# Side-chain substitutions in a minibinder for an iron-dependent dioxygenase

The target is an Fe2+-dependent dioxygenase from Sphingomonadales. Its site combines strands, part of a helix and several loops, with hydrophobic patches among charged and polar groups.

Target sequence: MFSTIPDVLDQREIEELRGIAARAAFIDGRASAPGAPLKNNLVVGDRGLLERSAQIVADALFRNEDFRVLAFPKAMMPPILTRYGAGMYYGTHVDAAFMPHPGRSLRSDLSCTVFLSDPADYEGGALVVRLGTEEVRLRAPAGAAIVYPSTTLHRVEEVTRGERLVALTFIESRIADAERRDLLHELKEIGAIAGPAMDIDTYTRLQRVEENLFRRWADPD

The starting 67-residue minibinder: MREFIEKTIKEYPDGAISMQVLMSFYPWLNEEERKEFNKIHKEVLEKYFPEYEVKSDKDGWAYLVKK

Folding the sequences together gives this model.
Amino acid sequence: MFSTIPDVLDQREIEELRGIAARAAFIDGRASAPGAPLKNNLVVGDRGLLERSAQIVADALFRNEDFRVLAFPKAMMPPILTRYGAGMYYGTHVDAAFMPHPGRSLRSDLSCTVFLSDPADYEGGALVVRLGTEEVRLRAPAGAAIVYPSTTLHRVEEVTRGERLVALTFIESRIADAERRDLLHELKEIGAIAGPAMDIDTYTRLQRVEENLFRRWADPD
Amino acid sequence: MREFIEKTIKEYPDGAISMQVLMSFYPWLNEEERKEFNKIHKEVLEKYFPEYEVKSDKDGWAYLVKK
Repeated sequence: MFSTIPDVLDQREIEELRGIAARAAFIDGRASAPGAPLKNNLVVGDRGLLERSAQIVADALFRNEDFRVLAFPKAMMPPILTRYGAGMYYGTHVDAAFMPHPGRSLRSDLSCTVFLSDPADYEGGALVVRLGTEEVRLRAPAGAAIVYPSTTLHRVEEVTRGERLVALTFIESRIADAERRDLLHELKEIGAIAGPAMDIDTYTRLQRVEENLFRRWADPD
Repeated sequence: MREFIEKTIKEYPDGAISMQVLMSFYPWLNEEERKEFNKIHKEVLEKYFPEYEVKSDKDGWAYLVKK
């Protein structure tokens, strides 16, 4: 499931994160597979600034109820900040199945991009995801997050003008199986839409199904 | 450090995923740790890609160039 979650960051947080990026030194995030450039972007490399920005982004994601019921988050990679200027891109790839994390590997179930630029701040730079033979182009306003399965082939189209500034992280979900995660999310959505019209017994029985599926499908802590 | 870099390069030898994994770790290193990382990274690339020339960018990050 691909979701845009609005207003993950408030305006003050957006301004603080933009200010951090404006002060930071950036590392050349360019990488190439043998024989071809794969990735051309910039990454914040000031550890103290990155620690602060990662805390802001992680706290915002975990407090967001839409994110919690979409992702069922267990842990996340500490977020990093990336910037694409004119001529920068990220070629078609899949995200790594496991990422470094303190004390253990983190399974990457979901990829998350939190936007710090508005769409008017740059040209190009769409997140393009592949669904079978089709492609979906995604852009989001500053403060929104795009969440998608880490198993998805995707790219960032070349930025032709301006700057695309984002925070990037990977989520280990309590529910590793994407279909089960989508089904539980859908049950929670049905409960939110129809629940006010249900009698209490029917609603309680819906909750019983939800909680018992969650017990059955969630990873232990 | 060496074990992590070597395992990552061995597991993802085409470079596409390995560079993503290494760059998710590298920005969190201080200056001394980055110098050590850069040295190890270059040595590992030289070991596993002898058909390529290994160069370093202005920050010391190692990358492959076809001979």

All structures and binding effects here were inferred by computation, not observed in experiments. Residues belong to the binder unless identified as the target's.

## I17L, M19I and E33K

I17 rested on target A96, M19 lay against target A31, and E33 formed a salt bridge with target R47. Together, these substitutions were predicted to impair binding severely. No reliable pose emerged. Lysine facing arginine suggests repulsion, though the other changes may also have mattered.

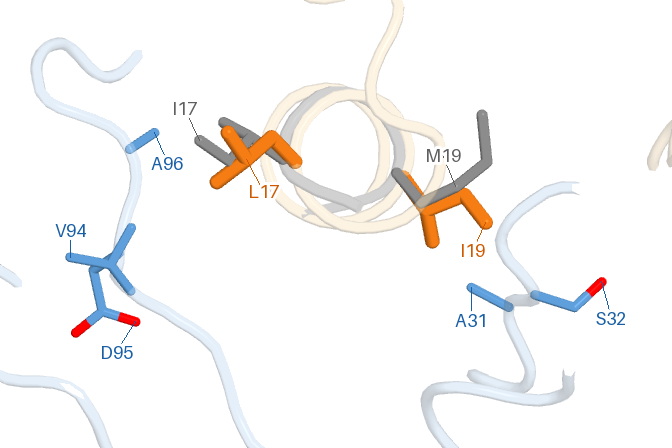
M19I and I17L overlaid on the earlier pose near target A31 and A96, with old side chains gray, new ones orange and target residues blue. In every panel, a dashed line is a polar contact in that particular model; some don't hold up in repeat predictions, and the text doesn't count them.

## Y26D

Y26, in the second helix, leaned on target I27. With aspartate there, predicted affinity fell sharply, and the binder could not be placed with confidence. A short, charged side chain is probably a poor substitute for a ring covering isoleucine.

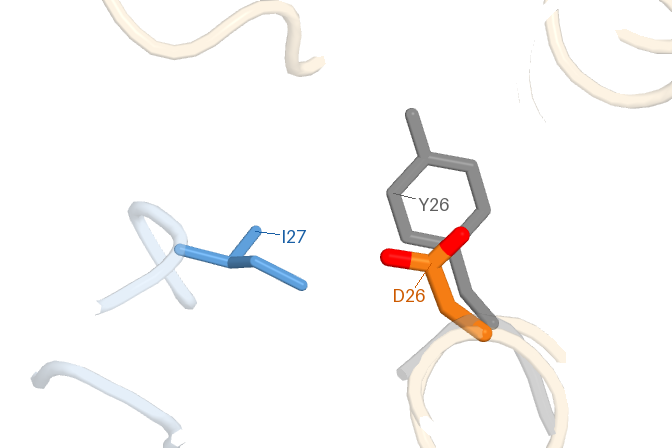
Y26D overlaid on the earlier pose beside target I27.

## I9V, P27F, W28R and N30D

P27 touched target I27 and V43. W28 lay among target L50, E51, A54, P78 and I80, its backbone hydrogen-bonded to target R47. N30 grazed that arginine, and I9 had no steady contact.

This variant was predicted to bind far more weakly than the starting design and had no dependable pose. Burying arginine in the tryptophan's largely hydrophobic seat is one plausible cause.

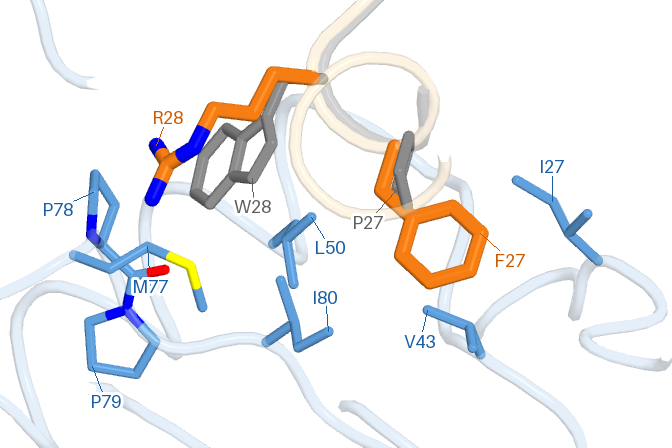
W28R and P27F overlaid on the earlier pose near target V43, L50 and I80.

## Y12F, A16F and L64D

Y12 brushed target A97, A16 met target L38, and L64 made no lasting contact. Against the starting design, the variant ranked far lower for predicted binding. Its placement was uncertain. Phenylalanine may have crowded position 16, or aspartate may have unsettled the binder's second strand.

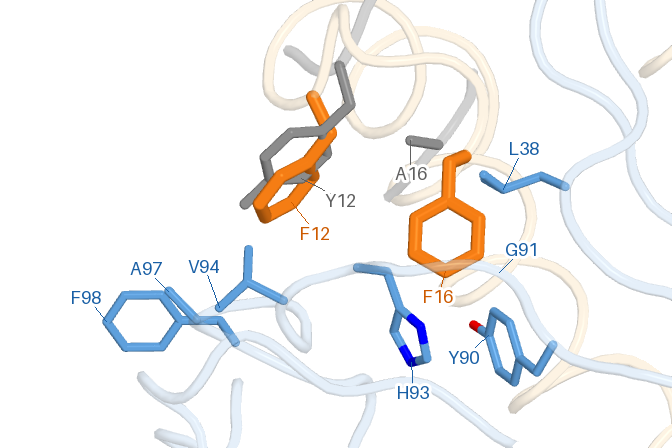
A16F and Y12F overlaid on the earlier pose near target L38, Y90 and A97.

## D14M, Q20H and V21K

Q20 hydrogen-bonded to target Y90, D95 and the backbone of target A96. V21 touched target P100, while D14 skimmed target A33. The combination was expected to weaken binding greatly, and no convincing complex formed in the model. Disturbing the hydrogen bonds or putting charge against proline could each explain this.

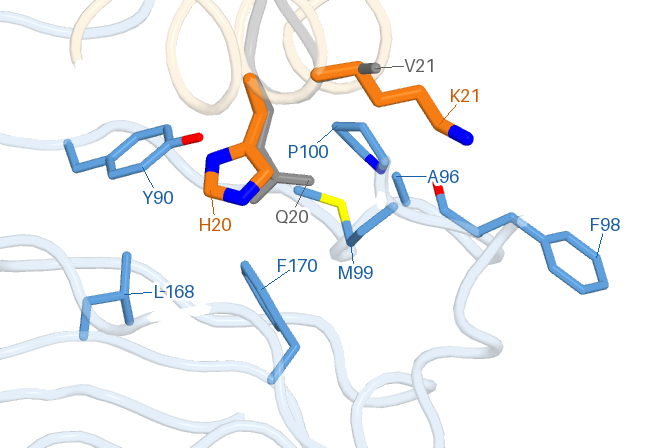
Q20H and V21K overlaid on the earlier pose near target Y90, A96 and P100.

## M19S, Q20E, S24W and L64V

M19 contacted target A31, Q20 held its hydrogen bonds, S24 touched only target M77, and L64 had no steady partner. Predicted affinity improved, making this the best design so far.

W24 spread across target M77, I80, M99, L168, T169 and F170, apparently filling hydrophobic space that serine had left empty. S19 hydrogen-bonded to target S32 and the backbone of target S32 and A33. V64 paired backbone to backbone with target S32 and touched target A33 and P34, while H41 also bonded to target S32.

E20 lost glutamine's hydrogen bonds and brought like charge near target D95, so not every substitution necessarily helped. All four were carried forward.

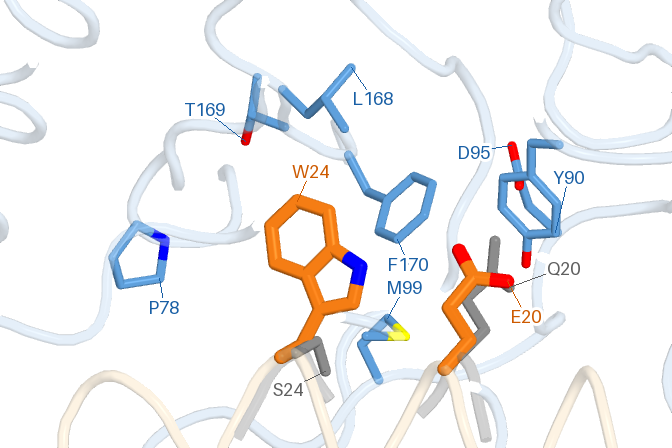
Q20E and S24W with target Y90, D95, M99, L168 and F170.

## D14Y

D14, in a loop, only brushed target G35, A36 and P37. The tyrosine variant was predicted to bind more tightly than the best design so far, and replaced it.

Y14 settled against target P34. Aromatic rings sit well on proline, which probably explains the gain. Nearby, A16 moved its contact from target A36 to Y90, and S19 lost its bond to the backbone of target A33.

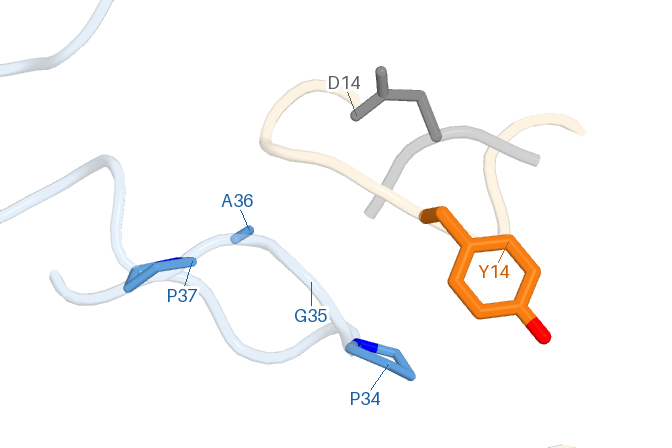
D14Y beside target P34, G35, A36 and P37.

## E33D

By this stage, E33 made only glancing contact with target R47. The variant ranked below the best design so far for predicted binding.

D33 had no steady contact, and M23 and Y63 lost contact with target V43 and S32, respectively. The longer glutamate may reach the arginine more easily or support its helix better, although so faint a contact explains little.

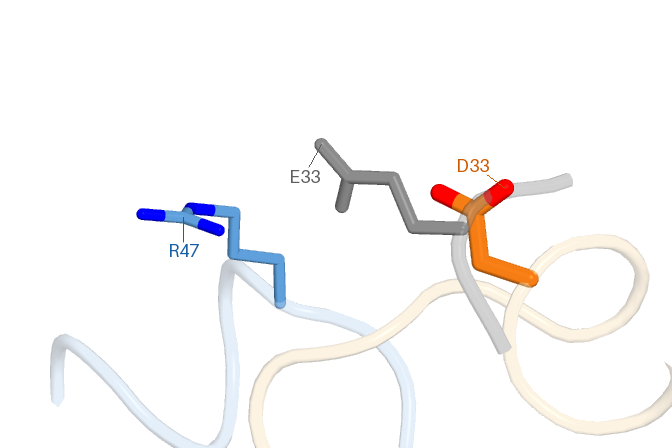
E33D near target R47.

## S18L, F25M, F49V and Y63E

Y63 lay against target R30 and S32, F49 touched target P34, S18 grazed target A33, and F25 had no stable partner. These substitutions were predicted to impair binding substantially.

L18 gained contact with target A33 and V49 still met target P34, but E63 hardly reached target S32. Both S19 and H41 lost their hydrogen bonds to that serine. The tyrosine may have helped hold this loop in position.

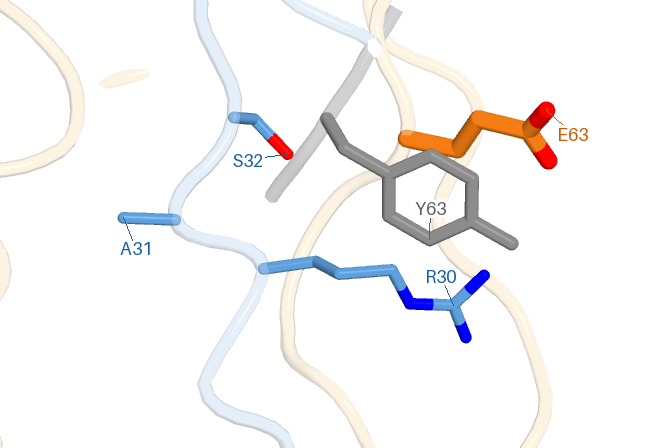
Y63E beside target R30, A31 and S32.

## N30Q, F49W and V64I

N30 skimmed target R47, F49 rested on target P34, and V64 paired with the backbone of target S32. Computed affinity dropped steeply.

The binder shifted. Q30 reached target R47, but W49 lost steady contact and I64, though still touching the loop, lost the backbone bond. Y14 and G15 also let go of target P34. Extra bulk at 49 or 64 may have displaced the loop.

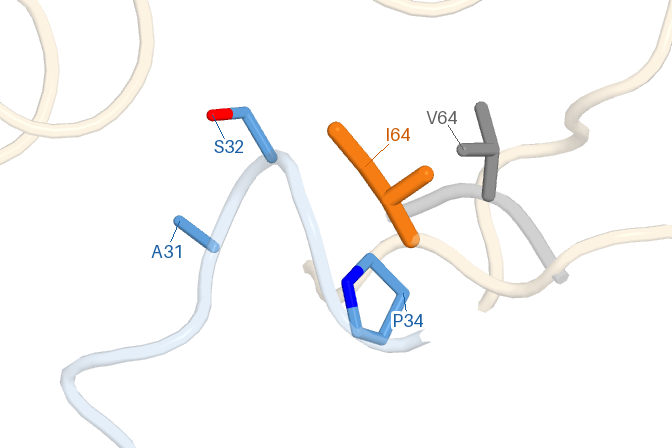
V64I near target A31, S32 and P34, with the old binder overlaid on the new pose.

## A16D, W28D and V64L

A16 touched target Y90, W28 sat among target L50, E51, A54 and P78, and V64 held the loop at target S32. The variant was predicted to bind far more weakly than the best design so far, with no trustworthy pose. Either aspartate could be costly, since each put charge where a nonpolar side chain had made contact.

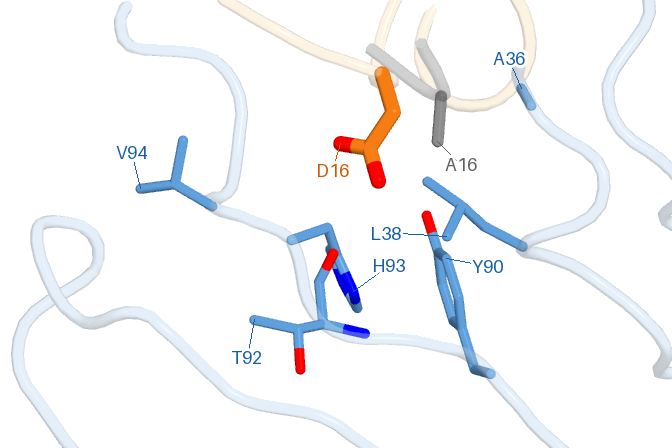
A16D overlaid on the earlier pose near target L38, Y90 and H93.

## W28D

Here W28, seated between the target's helix and its P78, was changed alone. The variant ranked far below the best design so far for predicted binding, and no pose was dependable.

This substitution was therefore sufficient to undo the modelled complex. Aspartate probably leaves the hydrophobic patch uncovered and may repel target E51.

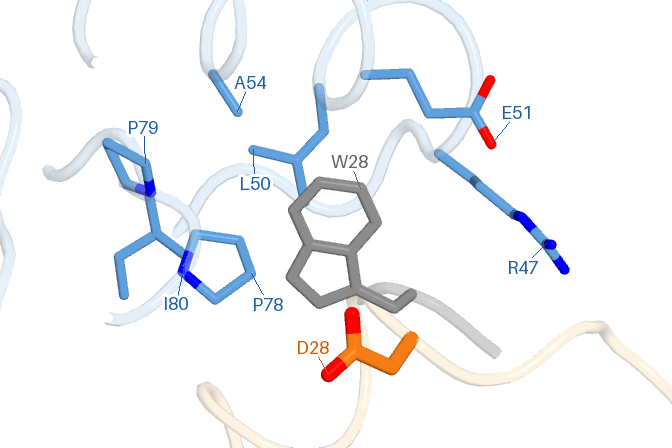
W28D overlaid on the earlier pose among target L50, E51, A54 and P78.

## E20D, P27L and N30D

E20 by now hydrogen-bonded to target Y90, still near target D95. P27 lightly touched target V43 through G45, R47 and L50, and N30 grazed target R47. These substitutions were predicted to improve binding, and all were kept in the new best design so far.

D20 retained the bond to target Y90 and added a salt bridge with target K39, although target D95 remained close. L27 nestled against target V43, L50 and I80, while D30 stayed peripheral. Better charge pairing and fuller hydrophobic contact could both have contributed.

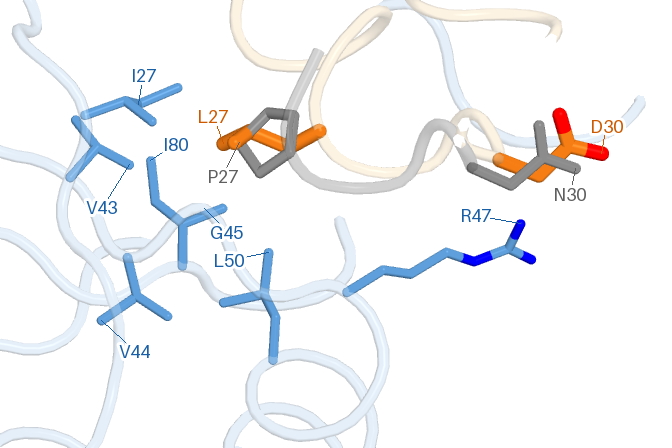
P27L and N30D with target V43, R47, L50 and I80.

## D20F, V21K and L45V

D20 engaged target K39 and Y90, V21 touched target P100, and L45 brushed target S32. Predicted affinity worsened greatly.

F20 found target M99, L168 and F170 but gave up its polar interactions. K21 lay against target A96 and P100, and V45 had no steady contact. S19 and V64 each lost a hydrogen bond with target S32. The added hydrophobic contact apparently could not compensate.

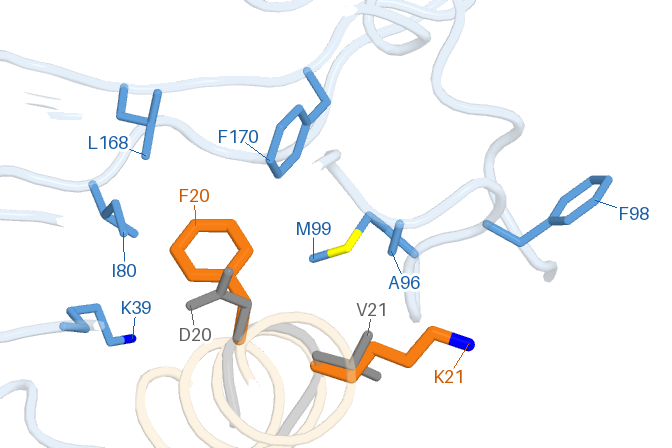
D20F and V21K with target K39, A96, M99 and F170.

## S18W, W24Q, L27D and R34K

W24 and L27 covered the hydrophobic surface around target I80, R34 hydrogen-bonded to the backbone of target G45, and S18 grazed target A33. The variant was expected to bind far more weakly than the best design so far and could not be positioned reliably. Making both 24 and 27 polar probably stripped away much of the hydrophobic interface.

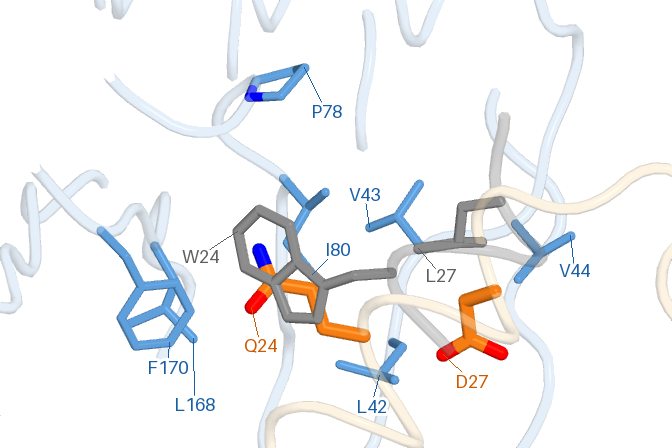
W24Q and L27D overlaid on the earlier pose near target V43, I80 and F170.

## I17L, W28V, R34W and Y52T

I17 touched target A96, W28 lay by target L50 and P78, R34 bonded to target G45, and Y52 rested on target P34. The variant ranked far below the best design so far for predicted binding, without a credible pose. Valine may be too small to replace W28, but the accompanying changes leave that uncertain.

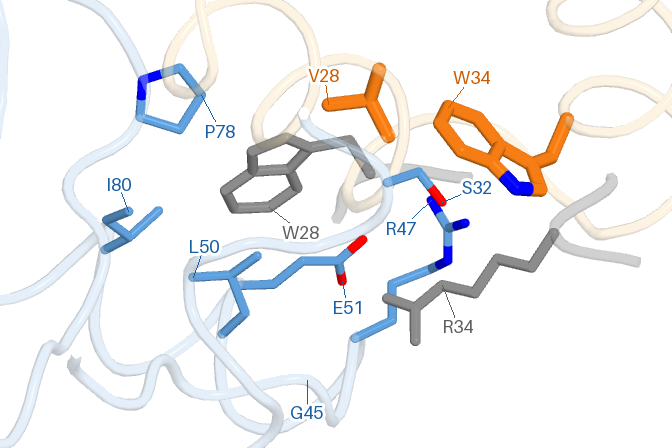
W28V and R34W overlaid on the earlier pose near target G45, L50 and P78.

## What this target wants from a binder

The best design overall carried D14Y, M19S, Q20D (by way of glutamate), S24W, P27L, N30D and L64V. It had a confidently modelled interface and far better predicted binding than the start.

Final sequence: MREFIEKTIKEYPYGAISSDVLMWFYLWLDEEERKEFNKIHKEVLEKYFPEYEVKSDKDGWAYVVKK

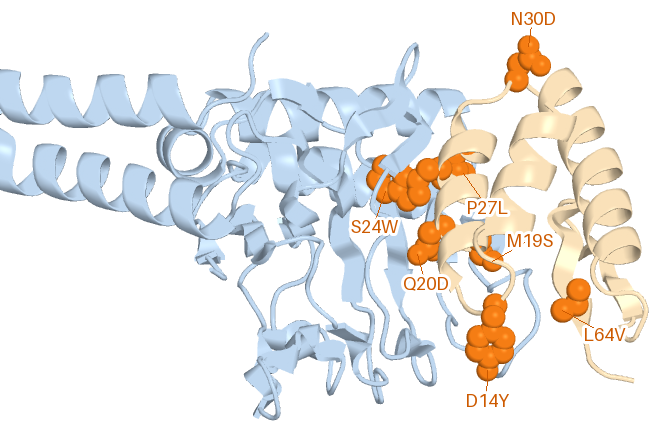
The final complex, with the target pale blue, the binder pale orange and side chains that differ from the start as orange spheres.

The predictions favor large hydrophobic side chains on the second helix: W24 against target M77, M99 and F170, Y26 on target I27, L27 by target V43 and I80, and W28 by target L50 and P78. Position 20 appears to suit a short acid that reaches target K39 and Y90.

Along the target's loop from R30 to P34, they favor aromatic rings at 14, 49, 52 and 63, serine at 19 for hydrogen bonding, and valine at 64, whose backbone pairs with target S32. Single substitutions support Y14, Y26, W28 and E33, while the other preferences rest on combined changes.

The predictions argue against aspartate at 26 or 28 and against shortening E33. More tentatively, they disfavor polar side chains at 24 and 27, lysine at 21, and changes that disrupt the hydrogen bonds around target S32.